Tuning a minibinder against a CMP/dCMP-type deaminase

The target is a protein containing a CMP/dCMP-type deaminase domain. Its binding site takes in a strand near the C terminus, the helix beside it and part of the N-terminal region.

Target sequence: MEYFRDTESSLSSDWTARFLDIARVVAGWSKDPGHKVGAVLVRPNRTIVSVGYNGFPRGTDDYHQLLNDRDTKLKRTVHAEVNAIITAGEKLDGCTLYVTPLYPCASCAGIIIQSGIRKVVAEMAHDVPDRWAEDFKAAARMFREAGLDVELVRKERV

The starting binder has 71 residues: MNRIEFSGAGMRVTIEKHRNEDGDDEENYATMRFRFDKDIDPEDAELADKLLEFFYDNDPEIIDLILNSRQ

In the starting model, the binder's third strand pairs with target residues V150 to E156, and its helix lies against the target helix carrying K137, A140, R141 and R144. Every structure and binding effect here is a computed prediction, however plausible, and none is measured. Each mutant is compared with the working design, the best binder so far, and all substitutions are in the binder.

1. What does L52I do in the binder's helix? It brings a large predicted loss. L52 rests against target A140, whereas the mutant has no reliable pose. Isoleucine is just as hydrophobic, but it branches closer to the backbone and suits helices less well, so it may fit poorly against this small target residue.

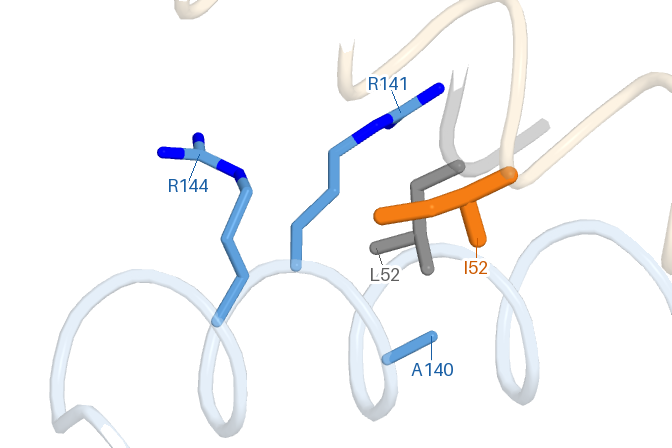
L52I near target A140, R141 and R144, with the old side chain gray, the new one orange and target residues blue. Throughout, dashed lines are the polar contacts of just the one model drawn; the text follows the consensus of the predictions, so the two can differ.

2. How does A48D, one helical turn earlier, fare? Predicted affinity is much lower. A48 only grazes target R144, and with aspartate the complex cannot be modelled with confidence. An acid beside an arginine looks attractive, but it may be costly to squeeze a charge into a spot that holds only a methyl group.

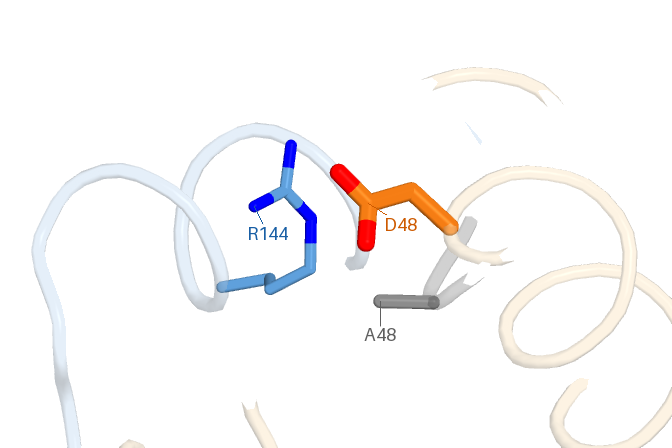
A48D near target R144, with the mutant laid onto the earlier design's pose.

3. And D49A, next door in the helix? This is predicted to impair binding severely. D49 lies against target R141 and R144 and forms a salt bridge with R144, though it is also close to the like-charged E145. The mutant finds no dependable pose, suggesting that the salt bridge is worth more than the repulsion costs.

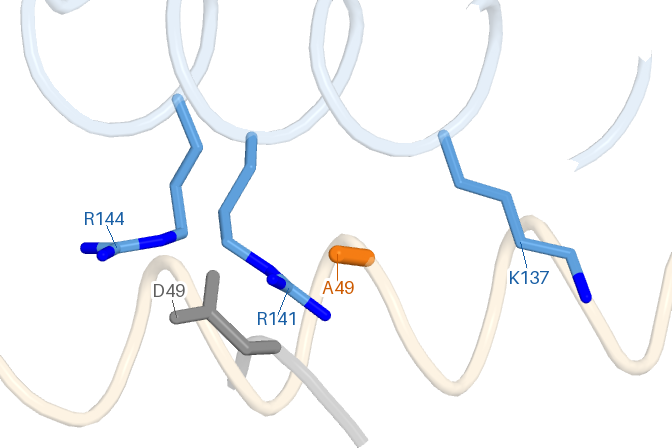
D49A near target K137, R141 and R144, overlaid on the earlier pose.

4. What happens when I4M in the first strand is paired with D49Y? The result is a large predicted loss. I4 only brushes target Y3, F4 and R5, and the mutant's placement is uncertain. Tyrosine, like alanine, cannot replace D49's salt bridge to target R144. That fits a need for an acid here, although I4M may share the blame.

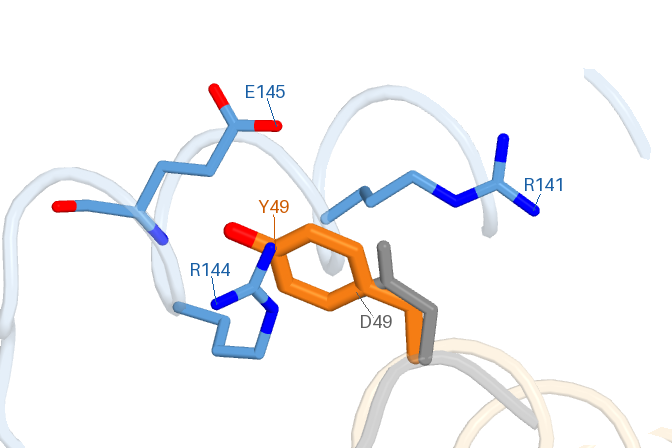
D49Y near target R141, R144 and E145, overlaid on the earlier pose.

5. What about reversing a charge in the first strand with E5R? Predicted affinity falls sharply. E5 makes a backbone hydrogen bond with target F4, while the arginine packs against F4 instead. Binder Y29 gains a hydrogen bond to target D14, but binder E53 and D57 lose their salt bridges to target R141 and K137. Those distant losses may matter, though the local change does not explain them.

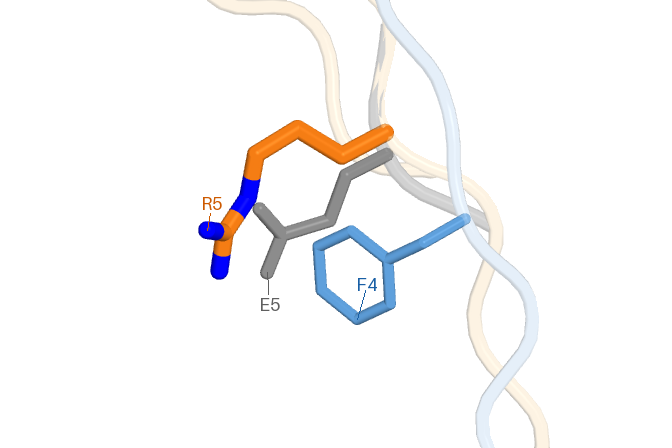
E5R beside target F4.

6. How does E27Q, in the loop before the third strand, compare? It gives a predicted gain and becomes the working design. E27 has no lasting target contact, and Q27 only skims target K155. The pose shifts, however: binder N28 gains a hydrogen bond to target E156, F34 packs against target L152, and D57 against target K137. Binder M1 and E5 lose their contacts with the target's N-terminal region. Removing a negative charge near E156 may help the loop settle.

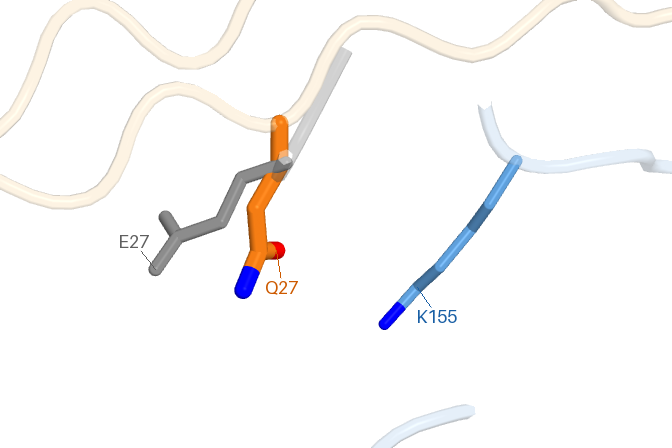
E27Q beside target K155.

7. What is the effect of F34L in the third strand? It is predicted to impair binding greatly. F34 makes a backbone hydrogen bond with target V150 and packs against L152, while the mutant yields no trustworthy pose. Leucine can make the same backbone bond, so the ring probably matters, either for filling the interface or for supporting the binder's fold.

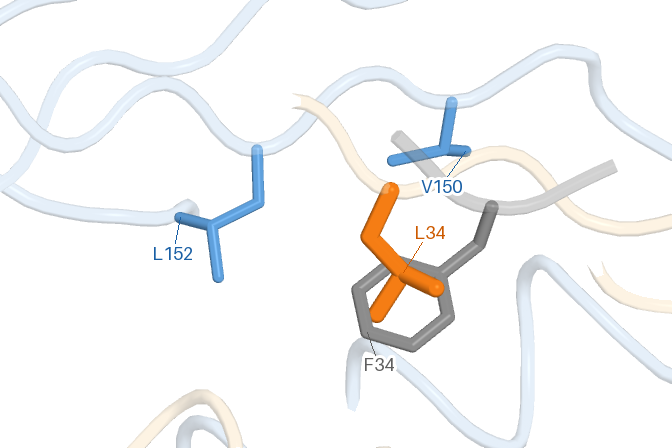
F34L near target V150 and L152.

8. How does R33L in the third strand do together with A48D? The pair produces a large predicted loss. R33 lies along target D149 and E151 and forms a salt bridge with D149, despite the positive K119 nearby. Leucine cannot make that bridge, and no convincing pose emerges. But A48D was already very damaging alone, so this says little about R33L.

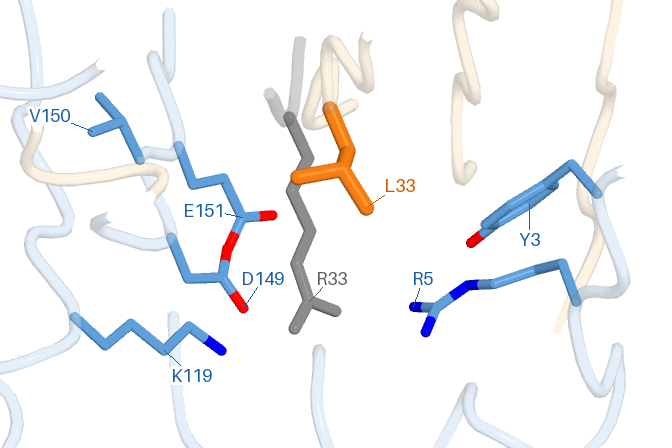
R33L near target K119, D149 and E151, overlaid on the earlier pose.

9. What comes of H18F in the second strand with P60V in the helix? Predicted binding is about the same, and neither is kept. H18 makes only slight contact with target S13, whereas F18 packs against S13 and T16. Position 60 stays marginal, near target R154. Binder N20, Q27 and Y29 pick up contacts, but F34 and Y56 both lose their packing on target L152, so the changes may cancel.

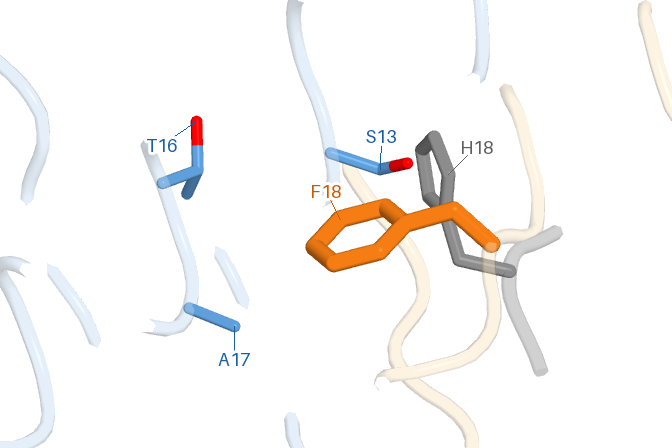
H18F near target S13, T16 and A17.

10. What if F34L is combined with Y56F in the helix? Predicted affinity is far lower. L34 hardly reaches target V150 and L152. Y56 hydrogen-bonds to target Y103 and packs against Y103, K137, A140 and L152; F56 keeps much of that packing and adds M124 and F136, but loses L152 and the hydrogen bond. The pose moves, and binder N28 lets go of target E156. Since F34L alone was very costly, the hydroxyl's value remains unclear.

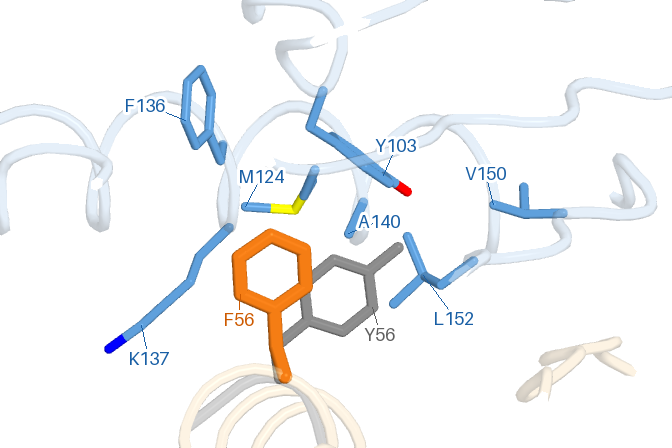
Y56F among target Y103, M124, F136, K137, A140 and L152.

11. How does A45L, near the start of the helix, behave? The predicted loss is large. Like A48, A45 makes only glancing contact with target R144, and the mutant cannot be placed reliably. Leucine may be too bulky for the space, showing how a residue with little contact can still be hard to replace.

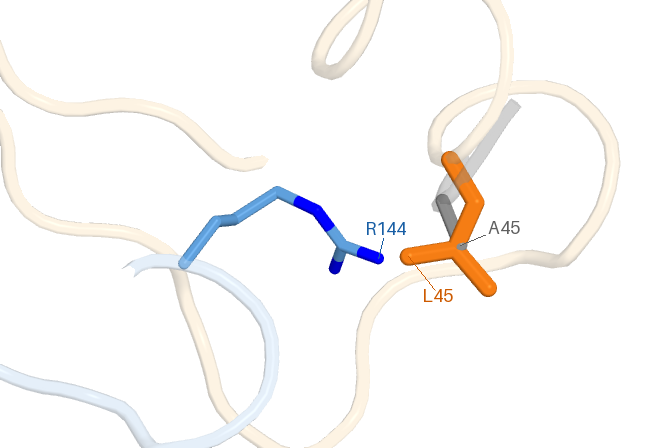
A45L near target R144, overlaid on the earlier pose.

12. And I40M, in the loop leading into the helix? It is predicted to impair binding markedly. Both side chains only graze target R144, but the pose shifts. Binder F34, I63 and L67 lose their packing on target L152, R154 and E156, respectively, while Y29, M32 and Y56 gain contacts. The local contacts offer no explanation; isoleucine may help hold the binder's strand and helix in position.

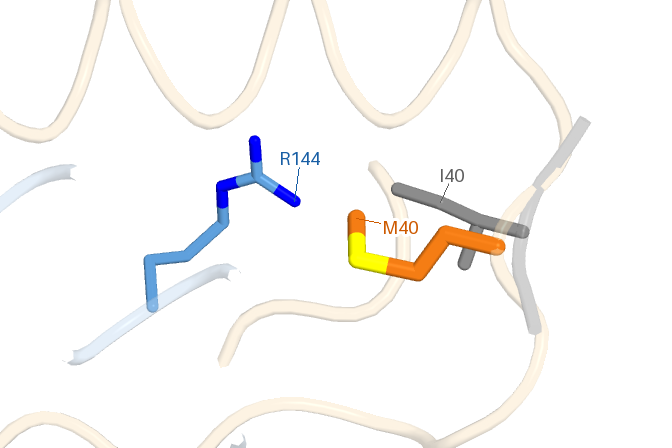
I40M beside target R144.

13. What do F36I in the third strand and D59S in the helix do together? They bring a predicted loss. F36 covers target F143, R144 and G147, while isoleucine scarcely reaches R144. D59 packs against target L152 and R154 and forms a salt bridge with R154, which serine merely brushes. In the shifted pose, binder Y56 also loses its hydrogen bond to target Y103 and its packing on A140. Both smaller side chains give up contact, and either could be responsible.

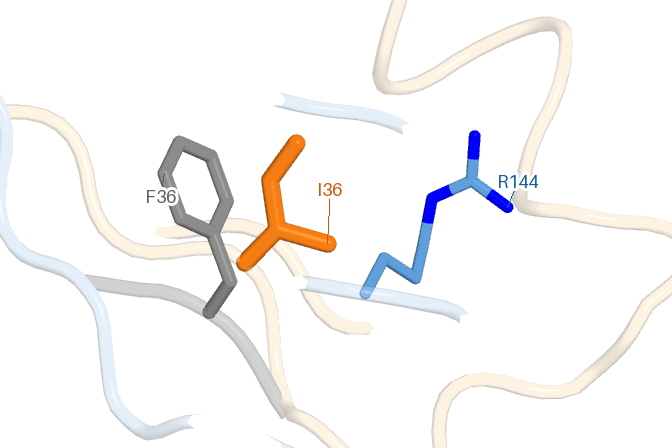
F36I near target R144, with the old binder laid onto the new pose.

14. How do E5Y and R12S, in the first two strands, compare? Predicted affinity is lower. Neither E5 nor R12 holds a steady target contact in the working design, and nor does S12. Y5 gains packing and a backbone hydrogen bond with target F4, while binder D57 stops packing on target K137. The contacts do not clearly explain the loss. Both mutants that replace E5 fare worse, but here R12S could contribute.

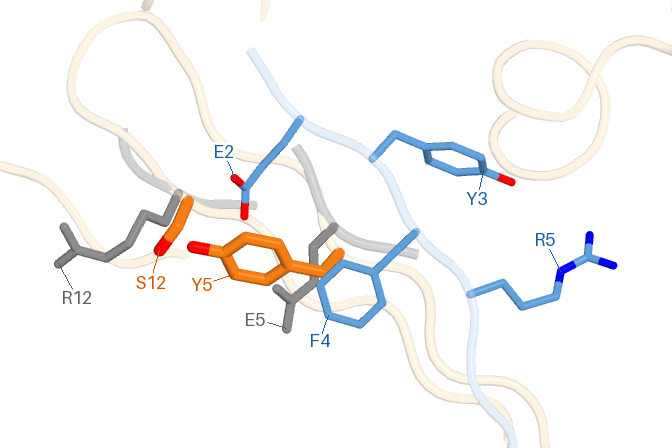
E5Y and R12S, shown with target E2, Y3, F4 and R5.

15. What follows from I40A in the loop plus E53L in the helix? A large loss is predicted. I40 is only lightly in contact with target R144, while E53 lies against target K137 and forms a salt bridge with it. The mutant has no well-defined pose. Leucine removes an acid from a positive surface and alanine may loosen the loop, but the effects cannot be separated.

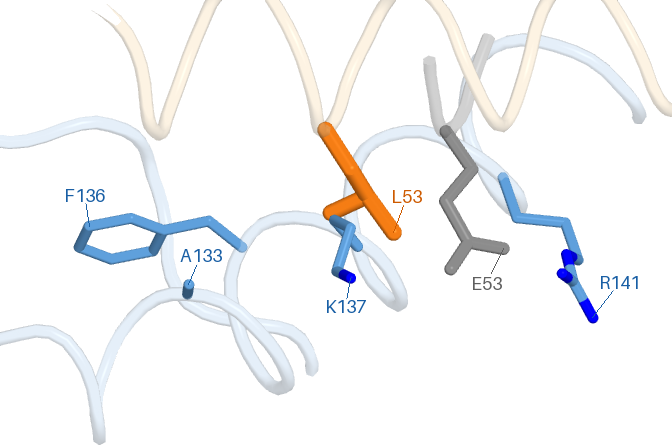
E53L near target K137 and R141, overlaid on the earlier pose.

16. What about D59Q with I63L, both in the helix? The pair is predicted to improve binding and joins E27Q in the working design. Q59 still packs against target L152 but gives up D59's contacts with R154, including the salt bridge. L63 packs against R154 as isoleucine did. Binder D64 now takes over the bridge to R154, and E53 gains one to target R141. Both new residues favor helices more than the old ones, which may help, but neither is tested alone.

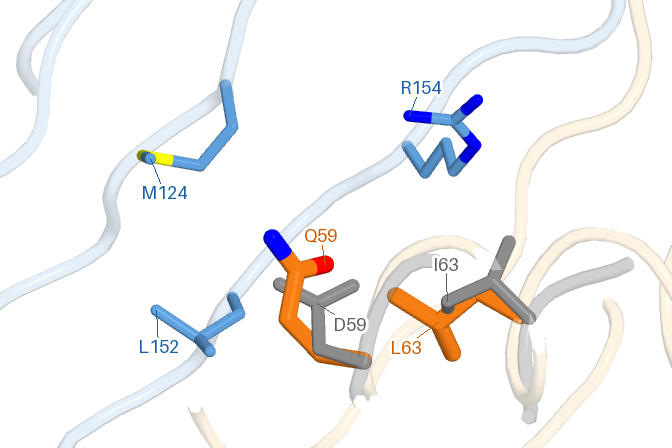
D59Q and I63L near target M124, L152 and R154.

17. What does E21R do in the loop after the second strand? Predicted binding is essentially unchanged, so E21 stays. The glutamate has no steady target contact, whereas arginine packs against target D14 and forms a salt bridge with it. A charge pair on a loop may gain too little to pay for displacing water and ordering a long side chain.

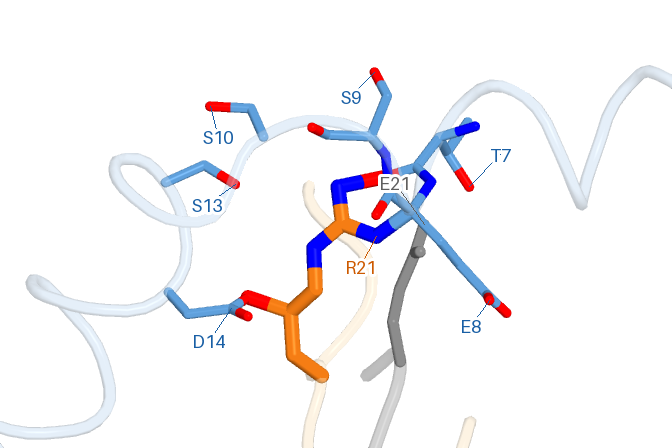
E21R near target S13 and D14.

18. How does Y29F in the third strand fare? Predicted affinity holds about level, and the substitution is not adopted. Y29 hydrogen-bonds to the backbone of target S13 and packs against S13, T16, V153 and K155. F29 loses S13 and T16, keeps V153 and K155, and adds A17. Binder M32 gains packing on target L152, while E53 loses its bridge to R141 and R35 its contact with D149. The hydroxyl appears dispensable.

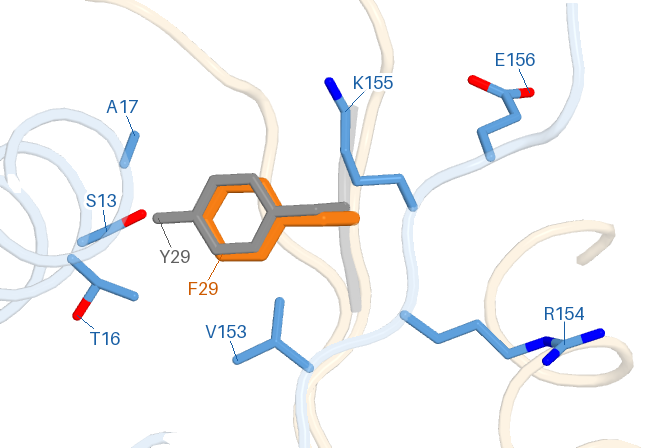
Y29F among target S13, T16, A17, V153 and K155.

The best design overall carries E27Q, D59Q and I63L. Its predicted binding is far better than the starting binder's, and its interface is modelled with confidence.

Final sequence: MNRIEFSGAGMRVTIEKHRNEDGDDEQNYATMRFRFDKDIDPEDAELADKLLEFFYDNQPEILDLILNSRQ

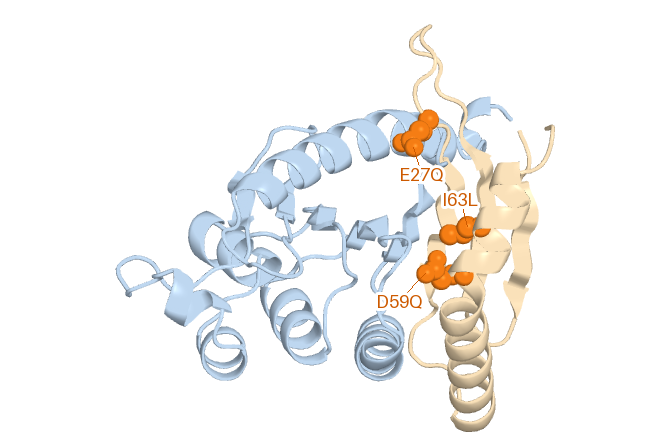
The final complex, with the target pale blue, the binder pale orange and the side chains that differ from the start as orange spheres.

So what does this target want? The predictions favor a binder strand whose backbone, at positions 28, 30, 32 and 34, pairs with target E156, R154, L152 and V150. They favor phenylalanine at binder position 34 and leucine at 52, facing target L152 and A140. Binder F36 and Y56 add broad aromatic packing, though neither is tested alone, and either tyrosine or phenylalanine serves at 29.

Along the binder's helix, the predictions favor acids facing the target's basic residues, most clearly D49 opposite R144. In the final model, binder E53, D57 and D64 also pair with target R141, K137 and R154. Glutamine is preferred to glutamate at binder position 27, and Q59 with L63 is favored as a pair.

The predictions argue against bulk at binder position 45, aspartate at 48, isoleucine at 52, leucine at 34, and replacing I40 or E5. Extra contacts with the target's N-terminal region, from binder positions 5, 18 or 21, bring no predicted gain in the mutants tried.